# Changing a minibinder against a Flavobacterium DUF4843 protein

The target was a DUF4843 domain-containing protein from Flavobacterium.

Target sequence: MKKVILFAFLILSSLSFTSCNKDDDNTKENYAKLNDESYSLKTSLYYTDTNNDGTYESILFIYSEGITYDEVNDEFTGQGSLAVIEMDSHPTQDFSGNYTQTDDVYIVFFPLYDFDNLGNGRAPAPENYVLDTFSLSIAKNGDSATINVSGESTDTPALPFEMYYNGNLTFSPID

Starting binder: MFKKEFEKLMKELEGYTIEEAKEYLEKFLDKKYEENKNSGIRRVIYTVFKVVAELVLERLKRQ

Predicted starting complex, target first:
């Protein structure tokens, strides 16, 4: 009858695999991978705002070399891959943490977003993939972050998705 | 930013047919896109909103 909700207690084997946290590797390349096809990522920025109830919402943009953001004019130009992570409610400005699809979090990947050929508001969205299930890890330290995503798209059949980003995470104060 | 606006939209669409909801959504997004046309970040925000909202409507259609 109601079987959809019963997966919450499935596995408590907290496999805390030891990370060798002493030796960093700053040369690992940033990427998104969708159904075995890889896309490079280079730059990220984020925006955080307050909700009326005192919680915060944030949106992260992680994108490839082909996209440029002009902070002065609030304008994207060029074309390339773009991952968007939206976190609609968090209690402090620090959005570091671990999230799944059960949180108020949305992850959308655009393999090719062409900012130089934007249509009007009725134009179709660029080709996109929304994650149906995922594990998201964000470790933010000042102006940098390590972001990991592993999950599957809403497609039928579902497409596996993963992302790794380690680098600057620049705040953008949009008006 | 989106959550409250999205929830209000879905509540407004209660009782609509899927086709009526799609038409309403298109008009709503066209207005938001025009209101935010001078902000690169906000244009992406409303593109994501469109993507998620359309997905929700497609899932409701399958029920």
């Amino acid at each position: 009858m109601k079987k959809v909700i019963l997966f919450a207690f499935l596995i408590l084997s907290s496999l805390s695999f030891t990370s060798c946290n002493k030796d960093d590797d700053n040369t690992k390349e940033n990427y998104a991978k969708l159904n075995d096809e890889s896309y490079s990522l280079k730059t990220s920025l984020y925006y955080t705002d307050t909700n009326n109830d005192g919680t915060y919402e944030s949106i992260l943009f992680i994108y490839s070399e082909g996209i440029t953001y002009d902070e002065v004019n609030d304008e994207f130009t060029g074309q390339g891959s773009l991952a968007v992570i939206e976190m609609d409610s968090h209690p402090t400005q620090d959005f570091s943490g671990n999230y799944t699809q059960t949180d108020d979090v949305y992850i959308v990947f655009f393999p090719l977003y062409d900012f130089d050929n934007l249509g009007n508001g009725r134009a179709p969205a660029p080709e996109n993939y929304v994650l149906d299930t995922f594990s998201l890890s964000i470790a933010k330290n000042g102006d940098s972050a390590t972001i990991n995503v592993s999950g599957e798209s809403t497609d039928t059949p579902a497409l596996p998705f993963e992302m790794y980003y380690n680098g600057n995470l620049t705040f953008s104060p949009i008006d | 930013m989106f959550k409250k606006e999205f929830e209000k939209l879905m509540k407004e669409l209660e009782g609509y047919t899927i086709e009526e909801a799609k038409e309403y959504l298109e008009k709503f997004l066209d207005k938001k896109y025009e209101e935010n046309k001078n902000s690169g970040i906000r244009r992406v925000i409303y593109t994501v909103f469109k993507v998620v909202a359309e997905l929700v409507l497609e899932r409701l259609k399958r029920q």

All structures and outcomes here were computed, and none was measured at the bench.

## Design 1: V51A

V51A gave a binder predicted to be on par with the starting design, which remained the incumbent, the best so far. V51, in the binder's third helix, had packed against target N128, which alanine only grazed. Binder T47 meanwhile picked up target A125. The valine contact therefore seemed dispensable.

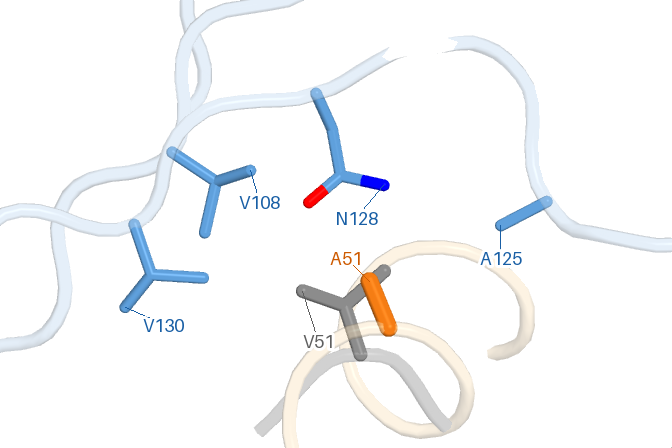
V51A near target V108, A125, N128 and V130, with the old side chain gray, the new one orange and target residues blue. The close-ups each come from a single predicted structure, whose polar contacts are dashed; some don't hold up in repeat predictions, and the text doesn't count them.

## Design 2: Y33F/G40D/R59H

With Y33F/G40D/R59H, the incumbent was predicted to be matched, and it stayed. In helix 2, F33 lay against target N120 and G121 as tyrosine had. At the start of helix 3, D40 preserved glycine's backbone hydrogen bonds to target D74 and added contacts with E75 and F76. H59 gave up arginine's salt bridge to target D132 and its packing on T154. Gains and losses may have cancelled.

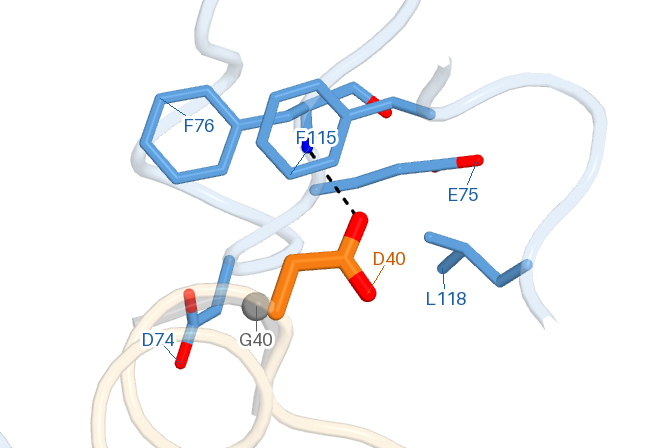
G40D beside target D74, E75, F76, F115 and L118.

## Design 3: G40N

G40N weakened predicted binding and was dropped. Asparagine reached target E75, F76, F115 and L118, but the binder shifted, and positions 39, 40 and 41 all lost their hydrogen bonds to target D74. Since the similarly sized aspartate had been accommodated in design 2, the likelier problem was losing this anchor, not simply adding a side chain.

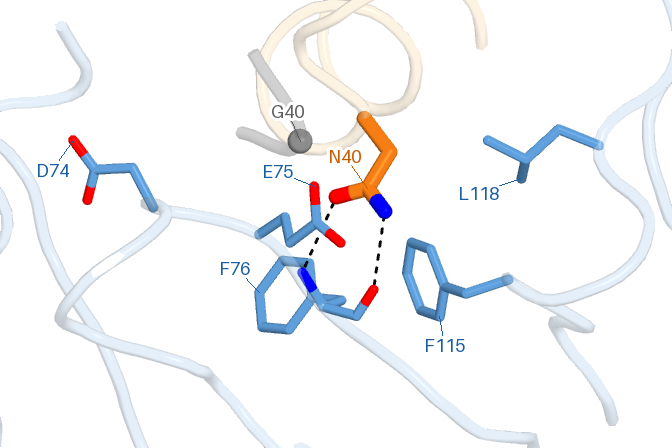
G40N beside target D74, E75, F76, F115 and L118.

## Design 4: K3H/V48P/R59W

The predicted effect of K3H/V48P/R59W was much weaker binding, so the incumbent stood. In helix 1, H3 lost lysine's salt bridge to target D104. P48 left the hydrophobic patch at target V84 and F110, and W59 found no stable partner. Proline in mid-helix, lacking an amide hydrogen, was an obvious suspect, but the changes were not separated.

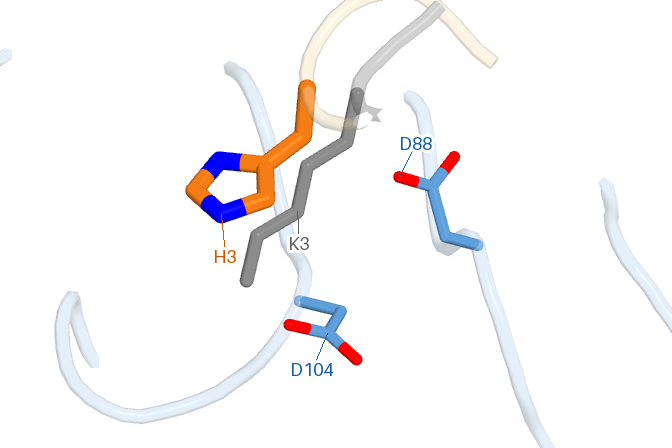
K3H near target D88 and D104, with the old binder laid onto the new pose.

## Design 5: S39Y/I41F/V48R

S39Y/I41F/V48R made a binder modelled as far poorer and was discarded. In the loop before helix 3, Y39 lost serine's hydrogen bond to target D74. F41 retained target F61, F76 and I174 but lost Y69 and the backbone bond to D74. R48 traded packing on target V84 and F110 for a salt bridge to E86, apparently too little to offset the disturbed anchor and hydrophobic contacts.

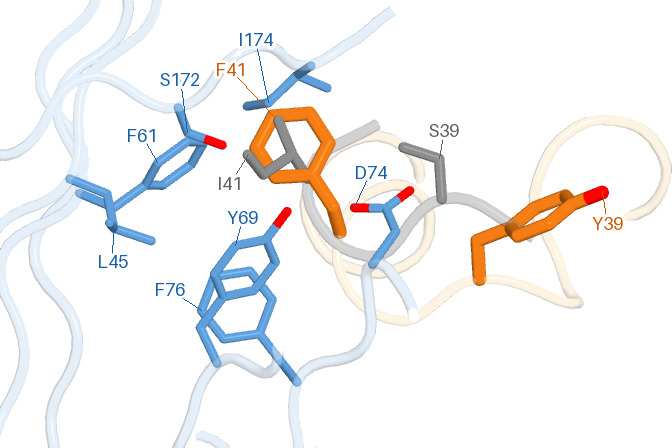
I41F and S39Y with target F61, Y69, D74, F76 and I174.

## Design 6: E5M/K50Q/V51A

Taking on E5M/K50Q/V51A was expected only to equal the incumbent, which was kept. Position 5, in helix 1, had no lasting target contact with either residue. Q50 exchanged lysine's packing on target A125 for glancing contacts along that loop, and A51 again only brushed target N128. Elsewhere, binder M1 gained a backbone bond to target E86 and binder K4 a salt bridge to E57, perhaps compensating.

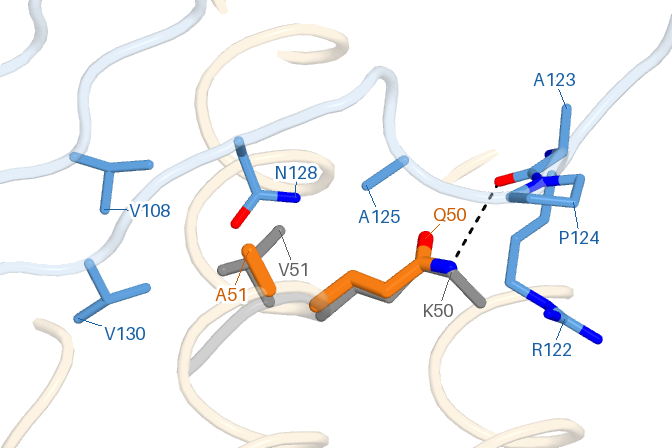
K50Q and V51A near the target's R122–A125 loop, N128 and V130.

## Design 7: K3E/Y33E/R43Q

K3E/Y33E/R43Q reduced modelled binding and went no further. E3 replaced the salt bridge to target D104 with a like-charge approach, an unpromising move on this acidic patch. E33 still engaged target N120 and G121. In helix 3, Q43 lost arginine's packing on target L118 and its hydrogen bond to the G119 backbone. Repulsion and looser packing could both have contributed.

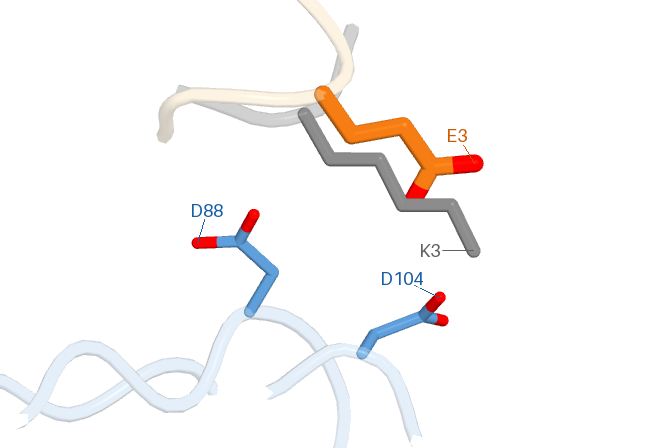
K3E beside target D88 and D104.

## Design 8: M1N/D30L/V51Y

The expected result of M1N/D30L/V51Y was a large drop in binding, leaving the incumbent in place. The N-terminal residue moved from target Y47 and E57 to E86 and D88. In helix 2, L30 lost aspartate's salt bridge to target R122. Y51 packed against target N128 and V130, but the binder repositioned, and its R43 came off target L118. No single change could be blamed.

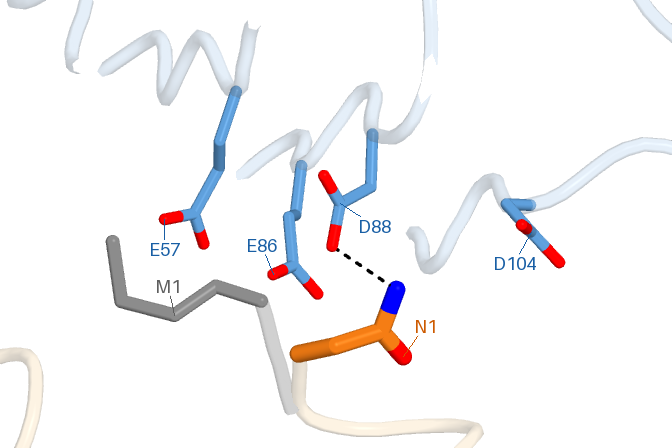
M1N near target E57, E86, D88 and D104, with the old binder laid onto the new pose.

## Design 9: E5M/E26R/F49M

E5M/E26R/F49M gave a binder predicted to be better and became the incumbent. None of the new side chains, one in each helix, held a steady target contact; E26 had only skimmed target R122. Binder M1 and K4 gained the same bonds as in design 6, which shared E5M, and binder E34 reached target N120. However, binder D30 lost its salt bridge and L55 its packing. The contacts did not explain the gain, which may have been indirect.

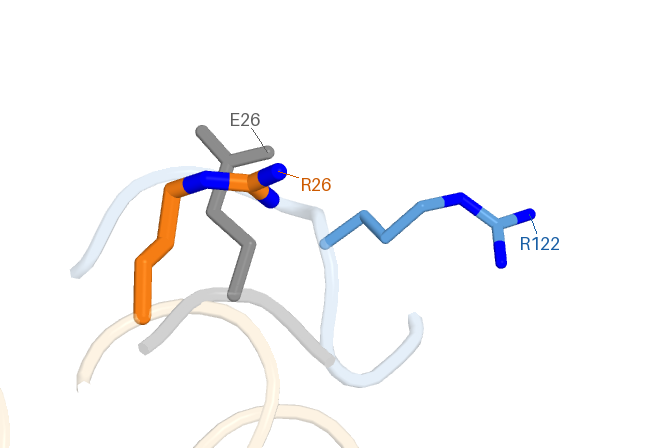
E26R near target R122.

## Design 10: I41R

With I41R, the incumbent was predicted to be equalled, and isoleucine stayed. Arginine preserved the packing against target F61, Y69, F76 and I174 and the backbone bond to D74. It added a salt bridge to D74 and hydrogen bonds to target Y69, S172 and P173. Its aliphatic stem presumably stood in for isoleucine, while the new bonds may only have repaid the cost of desolvating the charge.

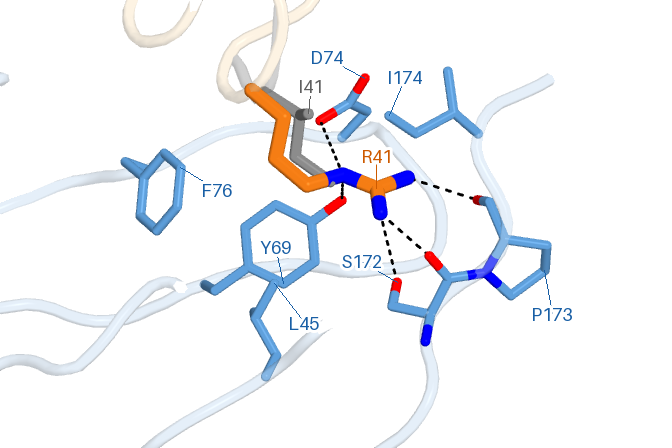
I41R among target Y69, D74, F76, S172, P173 and I174.

## Design 11: R42I/R43D/V48I

R42I/R43D/V48I had little effect on computed binding and was not retained. I42 lost arginine's contacts with target I174 and D175, and D43 scarcely reached target L118. The larger I48 kept target V84 and F110 and added Y106 and V108 as the pose shifted. Fuller hydrophobic packing may have balanced the losses, though V48I was never tried alone.

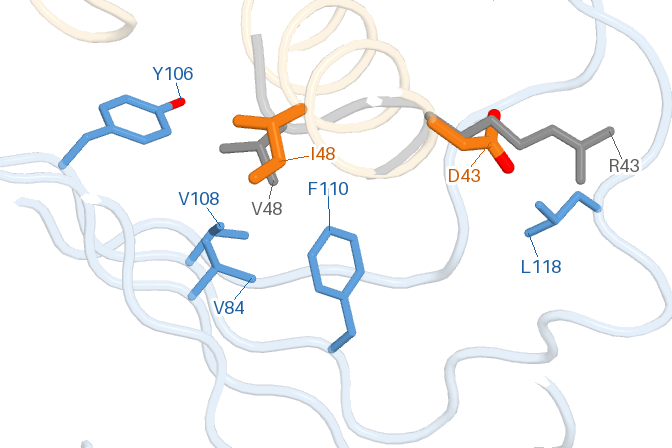
V48I and R43D with target V84, Y106, V108, F110 and L118.

## Design 12: K50Y

The predicted effect of K50Y was weaker binding, so lysine was kept. In the incumbent, K50 donated a hydrogen bond to the backbone of target G121; tyrosine rested against target R122 instead. Binder D30 regained its salt bridge, but K4 lost its bonds to target N51 and E57. A flexible polar side chain seemed to suit this loop better than a ring, since glutamine had also been tolerated in combination.

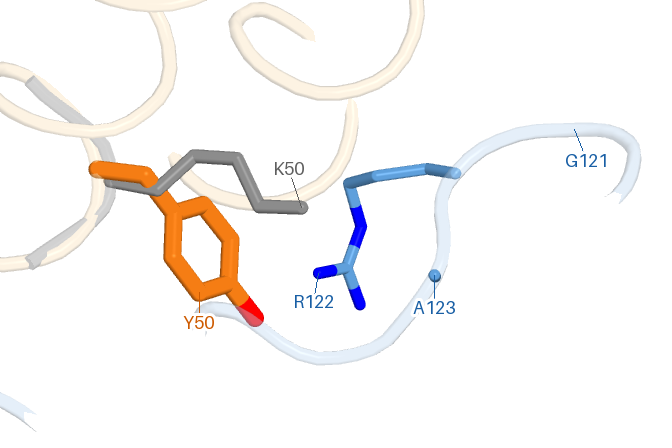
K50Y beside target G121, R122 and A123.

## Design 13: V51W

V51W produced a binder predicted to be far poorer, and it was rejected. Valine had sat against target V108 and N128. Tryptophan instead contacted target F110, Y113, L118 and P124–P126, and the binder moved, again losing the K4 bonds. With alanine tolerated and tyrosine part of another displaced, much poorer design, this site seemed to lack room for an aromatic ring.

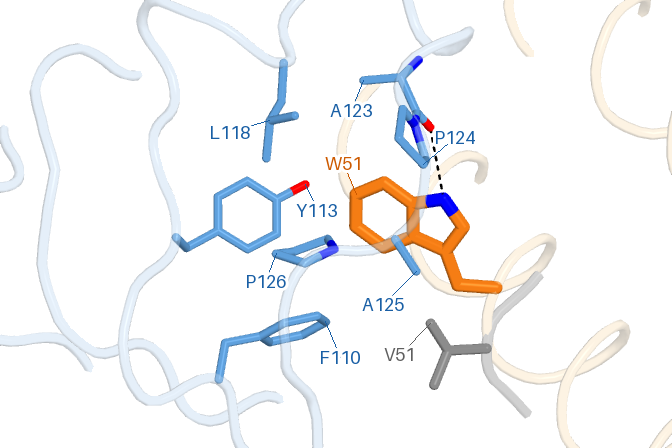
V51W among target F110, Y113, L118 and A123–P126.

## Design 14: R43Y

With R43Y, the incumbent was expected to be outperformed, and this design replaced it. Tyrosine packed on target L118 just as arginine had, but a flat, uncharged ring plausibly covered the leucine better. The N-terminus also rearranged: binder F2 gained target I59 and Y106 while losing backbone bonds to E86 and D88. The gain belonged to this one change, though its mechanism was uncertain.

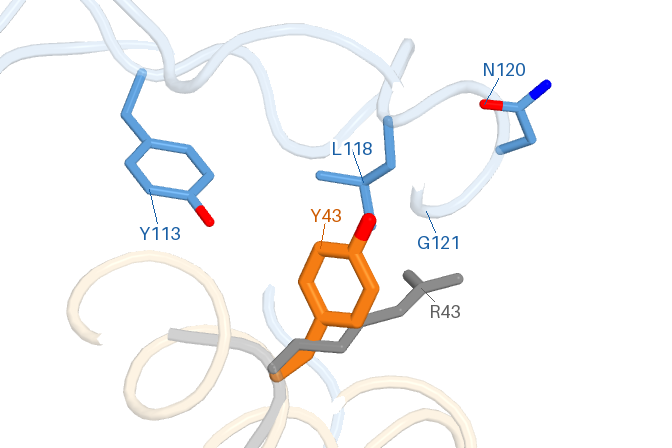
R43Y near target Y113, L118, N120 and G121.

## Design 15: R26P/S39K/Y43I

R26P/S39K/Y43I sharply weakened predicted binding and was set aside. P26 removed a like-charge approach to target R122 but put proline into helix 2. K39 lost serine's hydrogen bond to target D74, despite offering the opposite charge, and I43 no longer packed on target L118. Any of these could have been costly.

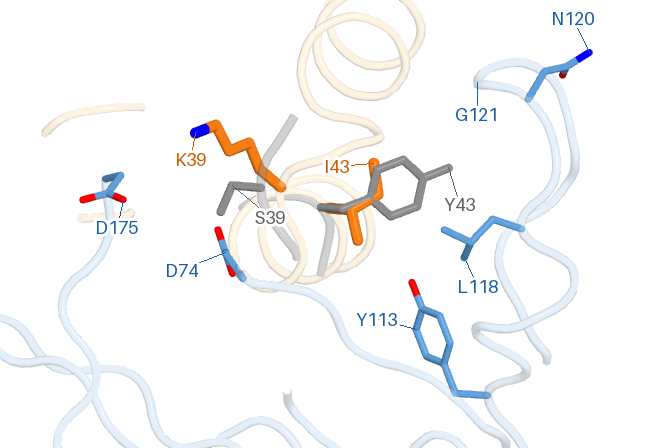
Y43I and S39K with target D74, Y113, L118 and D175.

## Design 16: R26A/S39T/I45V

With R26A/S39T/I45V, binding was predicted to be much weaker, and the incumbent held. A26 packed against target R122 without the repulsion. T39 kept a hydroxyl, yet abandoned target D74 for the F76 backbone and L118. In helix 3, the shorter V45 retained target I59 but lost Y47. Every replacement of S39 had now lost its D74 bond and fared much worse, although always alongside other changes.

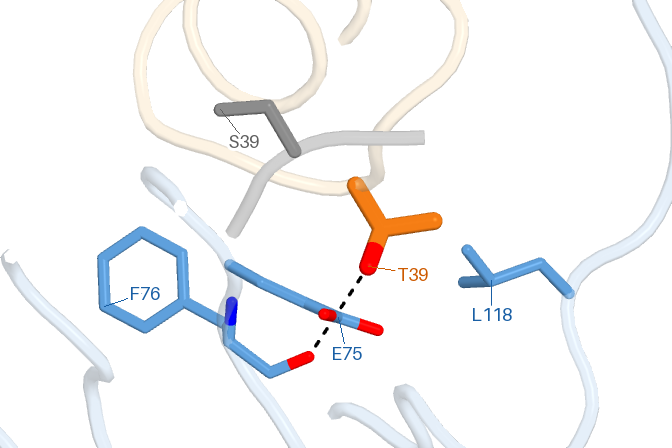
S39T near target E75, F76 and L118, with the old binder laid onto the new pose.

## What the target wants from a binder

The best was design 14, carrying E5M/E26R/R43Y/F49M. It had a confidently modelled interface and was predicted to bind far better than the start.

Final binder: MFKKMFEKLMKELEGYTIEEAKEYLRKFLDKKYEENKNSGIRYVIYTVMKVVAELVLERLKRQ

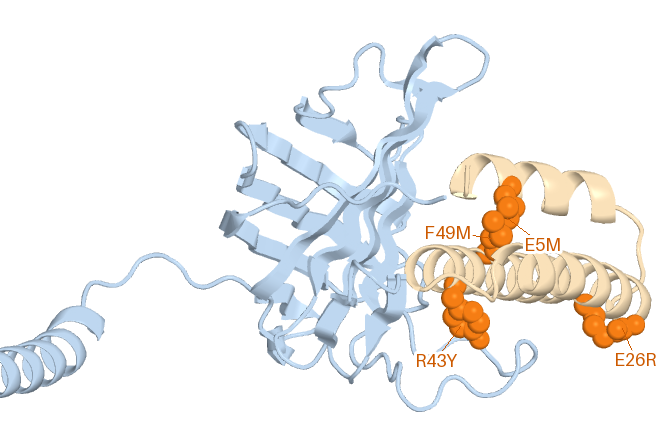
The final complex, with the target pale blue, the binder pale orange and side chains that differ from the start as orange spheres.

The predictions favored an interface carried by helix 3 and anchored on target D74 through the S39 side chain and the backbone of binder positions 40 and 41. Binder I41, V44, I45 and V48 supplied aliphatic packing against the target's strands, notably I59, F61, F76, V84 and F110. Arginine was tolerated at 41, as was isoleucine at 48 in combination.

On the target's loops, the models preferred tyrosine at binder position 43 against L118, lysine at 50 to hydrogen-bond with the backbone, and a small residue at 51, while binder T47 bonded to Y113. At the N-terminus, binder F2 packed on target Y106, and K3 and K4 suited the acidic region around D104.

The clearest things to avoid were asparagine at binder position 40, tyrosine at 50 and tryptophan at 51. Evidence from combined changes also argued against replacing S39, introducing helical prolines, placing a charge at 48 or putting an acid at 3. Extra contacts did not help predicted binding when they came with a displaced binder or a broken D74 anchor.